# Side-chain changes in an antibody Fv against Caldivirga Gar1

The target was Gar1, a component of the H/ACA RNA-protein complex, from Caldivirga.

Target sequence: MEVYVPLRRIGVILHVAKDGLMVARVNSSKADRLVGLVTMDYSMRRIGVIKDIIGPVNAPYALIKPIKGLNATDYVGKQAYVRDIDYDKVMRR

Starting Fv, with heavy (HC) and light (LC) chains each numbered sequentially: VH: QVQLVQSGAEVKKPGASVKVSCKASGYTFTDYPLNWMRQAPGQGLEWMGWIFPETGETKYADKFQGRVTFTLDTSISTAYMELSRLRSDDTAVYYCARDDEDRVHIILYWGQGTLVTVSS VL: DVVMTQSPLSLPVTLGQPASISCRSSQSERLKIYALYLHWYLQKPGQSPQLLIYKVSNRFSGVPDRFSGSGSGTDFTLKISRVEAEDVGVYYCMQYVNLSYTFGQGTKLEIK

Here is the predicted structure of the unmutated complex.
Amino acid sequence: MEVYVPLRRIGVILHVAKDGLMVARVNSSKADRLVGLVTMDYSMRRIGVIKDIIGPVNAPYALIKPIKGLNATDYVGKQAYVRDIDYDKVMRR
Amino acid sequence: QVQLVQSGAEVKKPGASVKVSCKASGYTFTDYPLNWMRQAPGQGLEWMGWIFPETGETKYADKFQGRVTFTLDTSISTAYMELSRLRSDDTAVYYCARDDEDRVHIILYWGQGTLVTVSS
Amino acid sequence: DVVMTQSPLSLPVTLGQPASISCRSSQSERLKIYALYLHWYLQKPGQSPQLLIYKVSNRFSGVPDRFSGSGSGTDFTLKISRVEAEDVGVYYCMQYVNLSYTFGQGTKLEIK
């Protein structure tokens, strides 16, 4: 049985960098804690993993390594999500 | 401000179809899924499904699978719900609704509702 | 599919007195992750539903603190510590499970 857990919206994918990473603006003040989280689309298809957080503290960006076989440019302009429980776990401390 | 404005009331005969519109404003239409619910007179709320304008993906509640279709016109930020082969027990107020800004799966903004009456 | 069962379905209450509404989910204990995704709505007469409580116990912005939610597993409760006239309407629990949503039957709260 397929299980679709609740999601947390982390931000819009703005573009794909030269190294193939997707760049997303993140709306969290503690964005660095998101490193390592699995990202997905609204239907819970895995799209990548957050590898790094860059930019100023008040305007951070997530660098997301796409899963193998993903056409990353198809995701430009689309929302990236993580599992709500994973988000809460890392934001708690 | 997020607003969802629905089309006006409709009267239909059994066997017909109805198409209810939901025009969104105050946010980027493609960023959030829209849910459809209905409520028969004097009865409870019933979820019908969702459509995600970003992808065109849909999910229909099992009860409505095969009779309901969700569509979009993104150029005017409008979603549509069409219910076919209407029966008298499809008489209800139909709502569109959108999720919270950050927390997915928490339905927050509701349209004003559209009464559809099915009578012979 | 998940069925949400509310009790009572009709709740006459004297102004100033407490009210309690229960909601029971038919979902399997194996899917405990969904226990946290239970929400409460109020539909006042003639209005669209409005969010009161999200994720079991969190009051939505602007909701008075006389409203509280609790529960775990498959059993959830909404309490109103002191009912006011503006609390009249139908209360619904709603649970998210597997890209789908299910509402309870509703509890009609009335002032005696």

All structures and binding effects described here were computed, and none was measured by experiment.

## CDR-L1 and CDR-H3

Trial 1 made two changes, HC E101->D / LC Y37->R. The starting design could not be placed reliably on Gar1, so neither old residue had assignable contacts. According to the prediction, the variant bound worse than the start, which remained the working design. Its placement was also uncertain, and neither change could be singled out.

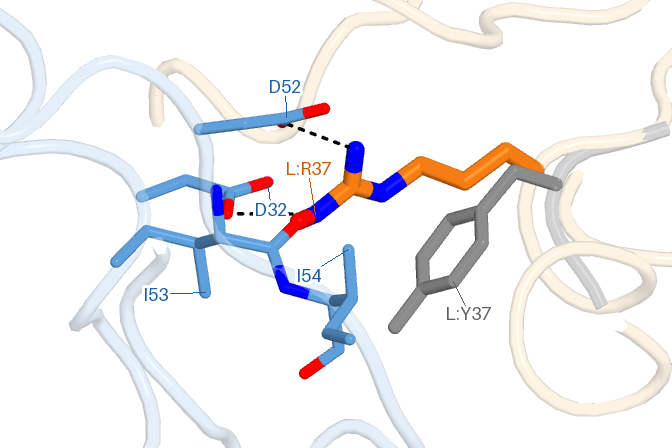
LC Y37->R near target D32, D52, I53 and I54, with the old binder laid onto the new pose (old side chain gray, new one orange, target residues blue). These views use one predicted model apiece and draw its polar contacts as dashes; only those that persist from model to model count as bonds in the text.

Trial 2 tested LC L31->I, again with no defined partners for the old residue. With isoleucine in place, predicted binding was about the same, and the change was not kept. LC I31 rested against target V3, but exchanging similar hydrophobic side chains apparently offered little.

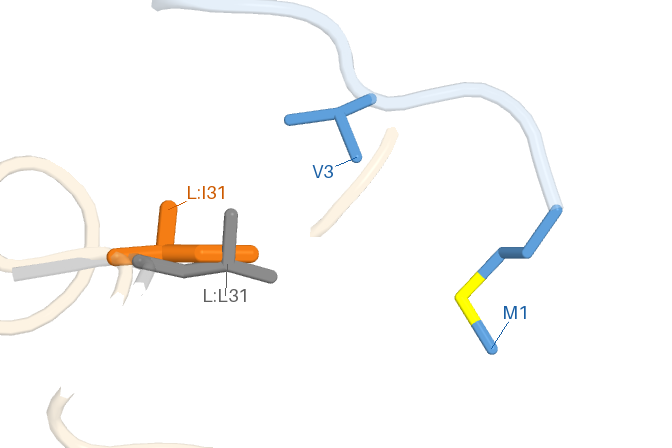
LC L31->I beside target M1 and V3.

Trial 3 was HC V104->Q, replacing a valine whose contacts were likewise unresolved. The modelled hold on the target became looser, so valine stayed. The variant had no dependable pose to explain this, though a polar amide may suit the position less than a compact nonpolar group.

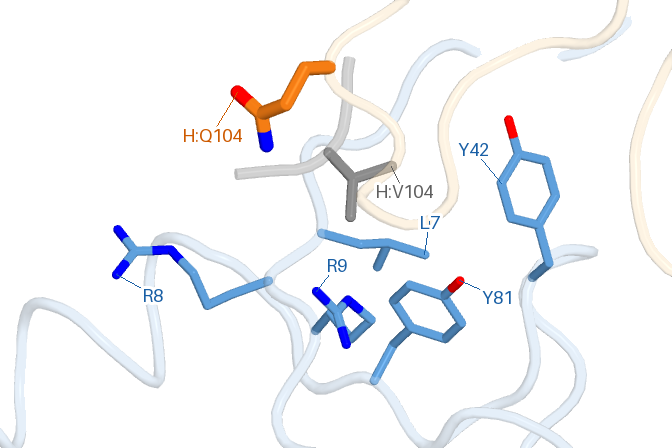
HC V104->Q among target L7, R8, R9, Y42 and Y81.

Trial 4 introduced HC H105->W, at another residue with no established contacts. Against the working design, predicted binding was far stronger, and the change was carried forward. The complex now had a defined pose, in which HC W105 hydrogen-bonded to the backbone of target L7 and lay against target D84. The indole probably anchored the loop by combining an NH donor with a broader packing surface than histidine offers.

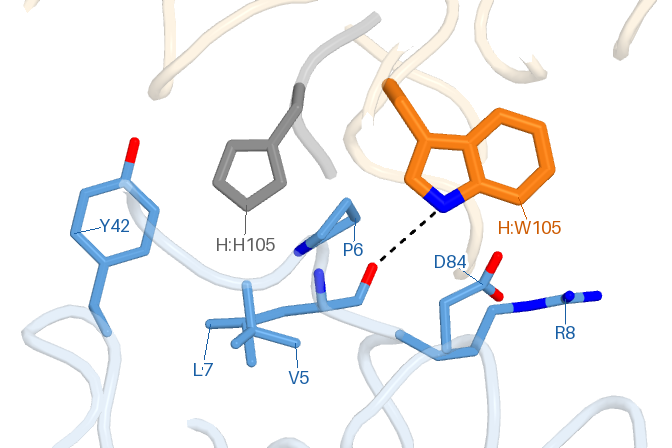
HC H105->W with target P6, L7, R8 and D84 among its neighbors.

Trial 5 tested HC D102->T. The aspartate had packed against target R8 and R9, forming a salt bridge with R8 and a backbone-to-backbone hydrogen bond with R9. The computed verdict was neutral, and aspartate was retained. Threonine kept the backbone bond and the R8 packing, and replaced the salt bridge with a hydrogen bond, while HC D31 picked up target Q79. A negative charge therefore seemed dispensable here.

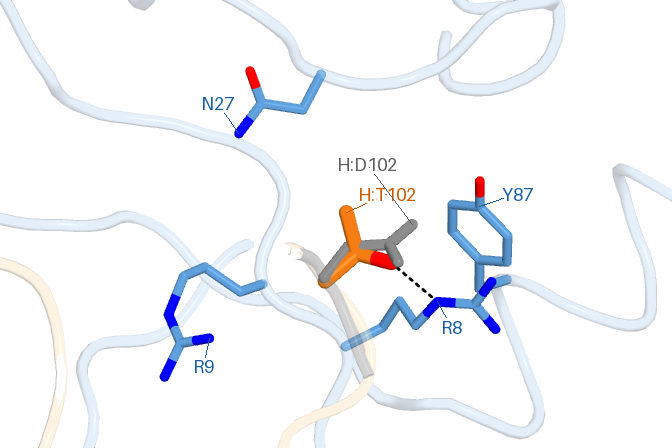
HC D102->T with target R8, R9, N27 and Y87.

Trial 6 was LC Y37->F. The tyrosine had lain against target P6 and D84 and hydrogen-bonded to D84. The variant was predicted to bind far worse than the working design and was dropped. It could no longer be placed with confidence. Since only the hydroxyl had been removed, its bond to the D84 carboxylate was probably a key anchor.

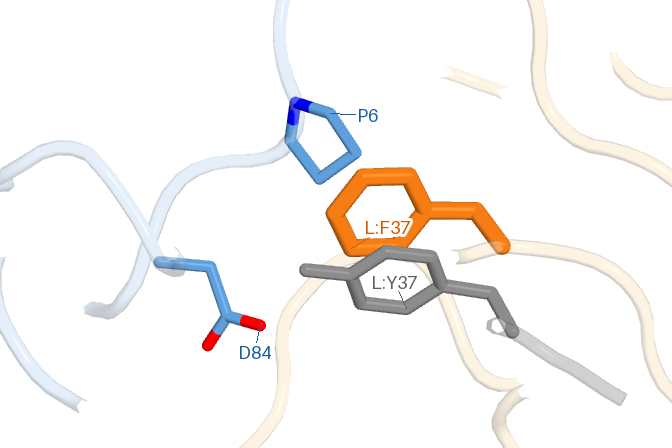
LC Y37->F next to target P6 and D84.

## The acidic stretch of CDR-H3, and CDR-L3

Trial 7 made HC D100->Y, at a residue whose backbone had hydrogen-bonded to target R9. With tyrosine there, the Fv was expected to bind worse, and the change was rejected. The new residue had no lasting contact with Gar1. The salt bridge from HC D99 to target R9 disappeared, as did HC W50 packing on target Y42, and HC E54 traded a hydrogen bond to target Q79 for a salt bridge with target K78. Losing the aspartate may have altered the loop's shape.

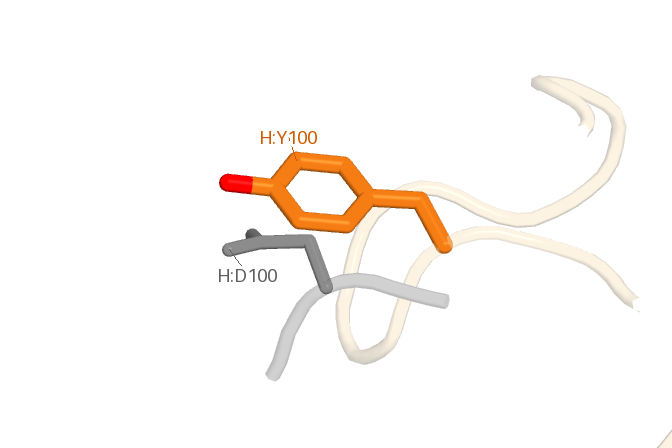
HC D100->Y, with no target residue near enough to draw.

Trial 8 tested LC L99->V, where leucine had touched target Y4 and Y42. The predicted hold was neither tighter nor looser, so leucine stayed. Valine reached only Y4, and HC V104 lost its packing on target R9. Both lost contacts appeared to matter little.

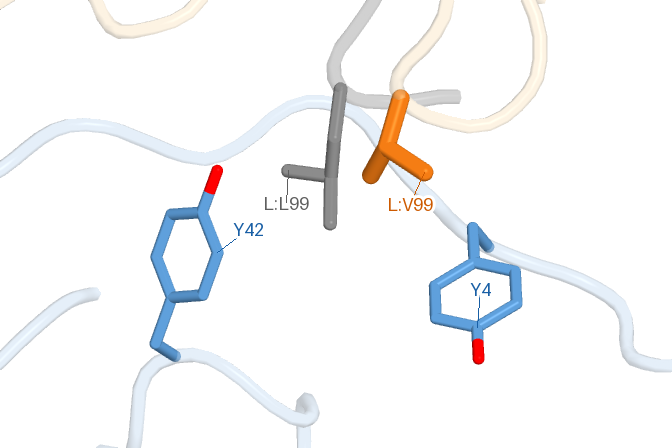
LC L99->V beside target Y4 and Y42.

Trial 9 was HC E101->W. The glutamate had engaged target R9 through a backbone hydrogen bond. Computed binding was weaker than for the working design, which stood. Tryptophan preserved that bond but added no contact of its own, while HC W50, E54 and D99 changed contacts as in trial 7. The large ring may have disturbed the loop without finding a surface to cover.

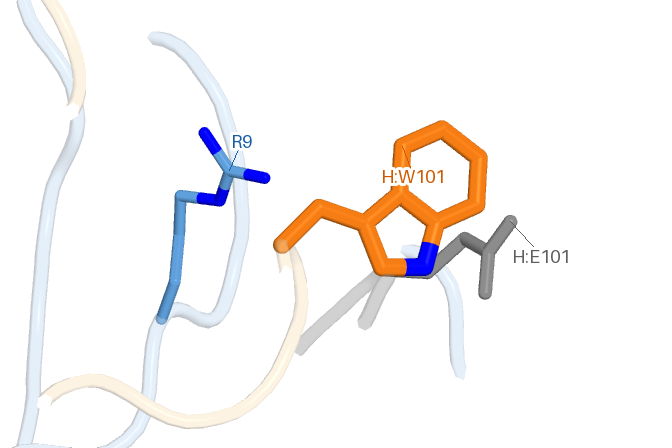
HC E101->W near target R9.

Trial 10 tested HC D100->G, replacing the aspartate whose backbone bonded to target R9. The predicted effect on binding was unfavorable, and glycine was not adopted. The backbone bond survived, yet the same shifts at HC W50, E54 and D99 recurred. With both a large and a minimal replacement faring worse, loss of the aspartate side chain seemed a likelier cause than crowding.

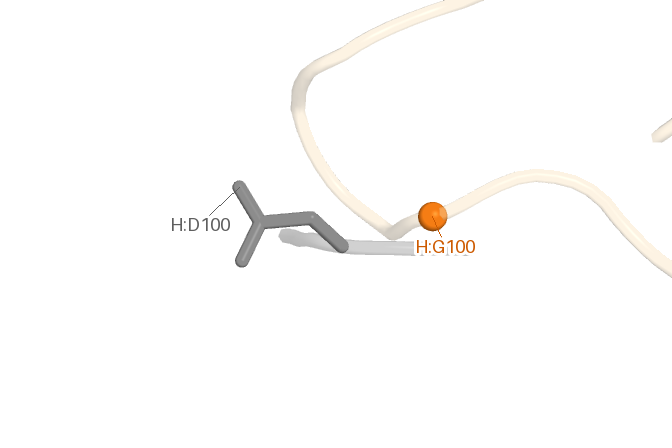
HC D100->G, with no target residue within drawing range.

## CDR-H2 and CDR-H1

Trial 11 made HC T55->N, at a threonine with no persistent target contact. According to the prediction, this variant bound better, and it became the working design. Asparagine made no steady contact either, so the contacts did not explain the gain.

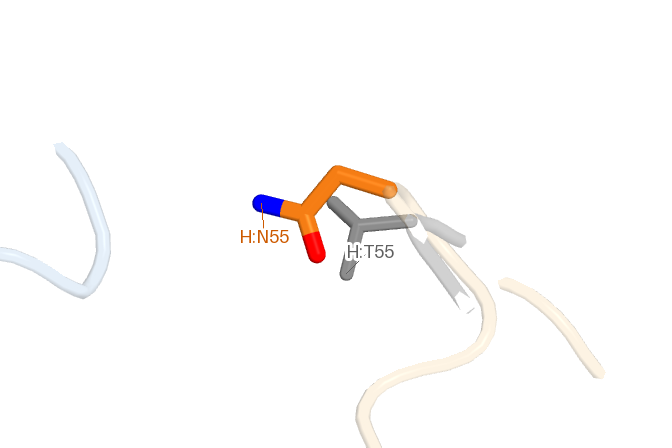
HC T55->N, with no target residue close enough to show.

Trial 12 combined HC Y32->W / HC E57->Y. The tyrosine had packed against target R9, and the glutamate had only grazed target S43. With both in place, modelled binding was worse, and the pair was discarded. Neither new ring held a contact with Gar1, and the pose shifted. Added bulk may have displaced the Fv, but the two effects could not be separated.

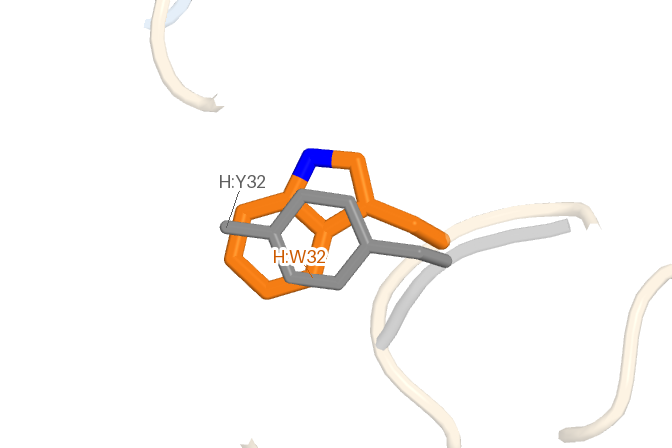
HC Y32->W, with the old binder laid onto the new pose and no target residue near enough to draw.

## Around CDR-H3

Trial 13 paired HC W105->H / LC L36->Q. The tryptophan had bonded to the target L7 backbone and packed against target D84, while the leucine had no stable partner on Gar1. The computed hold loosened, and neither change was kept. Histidine only brushed target P6, L7 and D84, glutamine made no steady contact, and HC D102 lost its salt bridge to target R8. Given trial 4, losing the indole was the likelier cause, although the LC change was never tested alone.

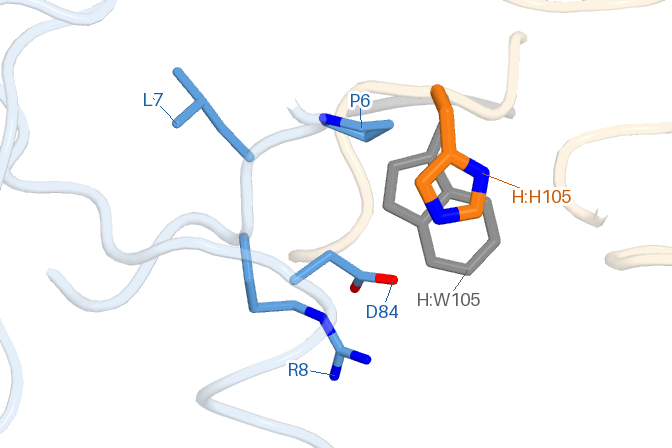
HC W105->H with target P6, L7, R8 and D84.

Trial 14 was HC D100->N, again at the residue whose backbone bonded to target R9. Relative to the working design, predicted binding was far weaker, so aspartate remained. Asparagine had no lasting target contact, and HC D99 lost its salt bridge to R9. Because asparagine nearly matches aspartate in shape, the carboxylate itself probably mattered, perhaps by organizing the loop.

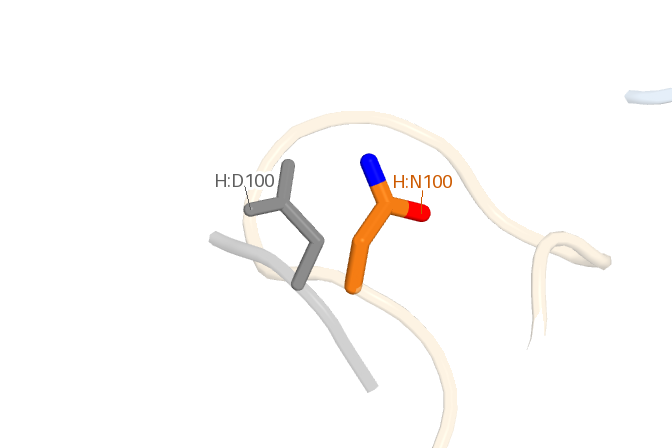
HC D100->N, with no target residue close enough to appear.

Trial 15 combined HC D99->N / HC V104->P. The aspartate had formed a salt bridge with target R9, and the valine had packed against target L7, R9 and Y81. The predicted verdict was favorable, and both changes were carried forward. HC N99 had no steady target contact, but HC D102 now paired with R9. HC P104 lay against target L7 and Y42, and HC W105 gained packing on target P6. Proline may have stiffened the loop in a useful shape, though neither change could be credited alone. The gain also suggested that loss of the HC D99 salt bridge did not by itself explain the earlier setbacks.

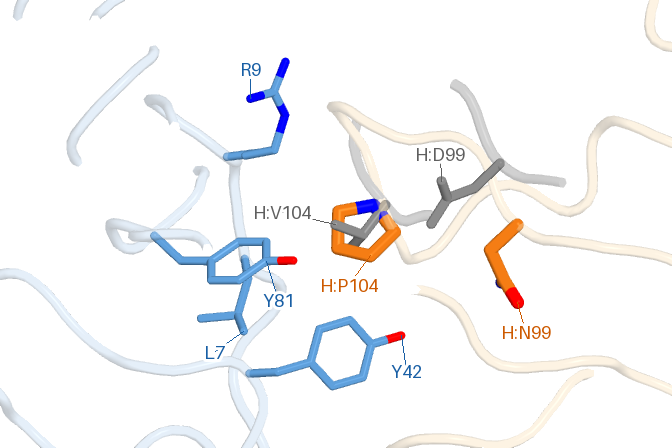
HC D99->N / HC V104->P with target L7, R9, Y42 and Y81.

## The whole interface

The best design overall carried HC T55->N / HC D99->N / HC V104->P / HC H105->W. It was predicted to bind far better than the start, with a confidently modelled interface.

Final sequence: VH: QVQLVQSGAEVKKPGASVKVSCKASGYTFTDYPLNWMRQAPGQGLEWMGWIFPENGETKYADKFQGRVTFTLDTSISTAYMELSRLRSDDTAVYYCARNDEDRPWIILYWGQGTLVTVSS VL: DVVMTQSPLSLPVTLGQPASISCRSSQSERLKIYALYLHWYLQKPGQSPQLLIYKVSNRFSGVPDRFSGSGSGTDFTLKISRVEAEDVGVYYCMQYVNLSYTFGQGTKLEIK

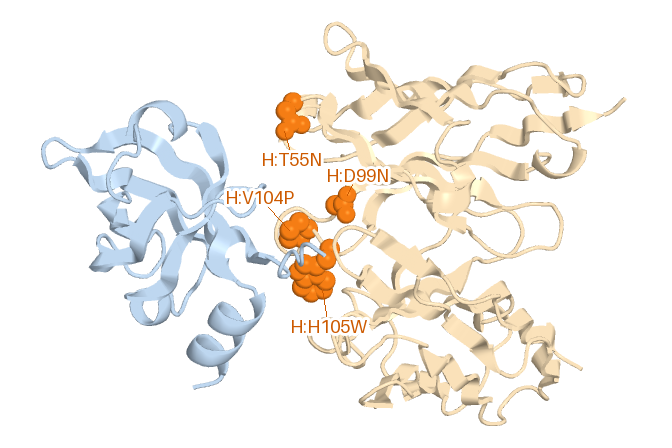
The whole final complex, with Gar1 pale blue, the Fv pale orange and side chains that differ from the start as orange spheres.

The predictions favored a binder that covered Gar1's N-terminal stretch, M1 to R9, together with its Y42 and helical D84. The clearest needs were two aromatic hydrogen-bond donors: HC W105 for the target L7 backbone and LC Y37 for target D84, both also packing on target P6. HC position 104 suited a compact nonpolar residue against target L7. HC position 102 paired its backbone with target R9 and accepted aspartate or threonine. Asparagine was favored at HC 55 for reasons that remained unclear.

Around this core, LC Y34, Y96 and N98 lined the target's N-terminal stretch, and HC P33 and F52 covered target Y42. Salt bridges joined LC K55 to target D84 and D88, and HC E54 to target K78. None of these positions was varied, so their weight was unknown. LC L31 and L99 tolerated similar aliphatic residues.

The predictions disfavored removing the LC Y37 hydroxyl, shrinking HC W105 to histidine, placing glutamine at HC 104, and adding large rings that found no target surface. They also favored keeping HC D100 and E101, which appeared to matter even though their only modelled bonds to Gar1 ran through the backbone.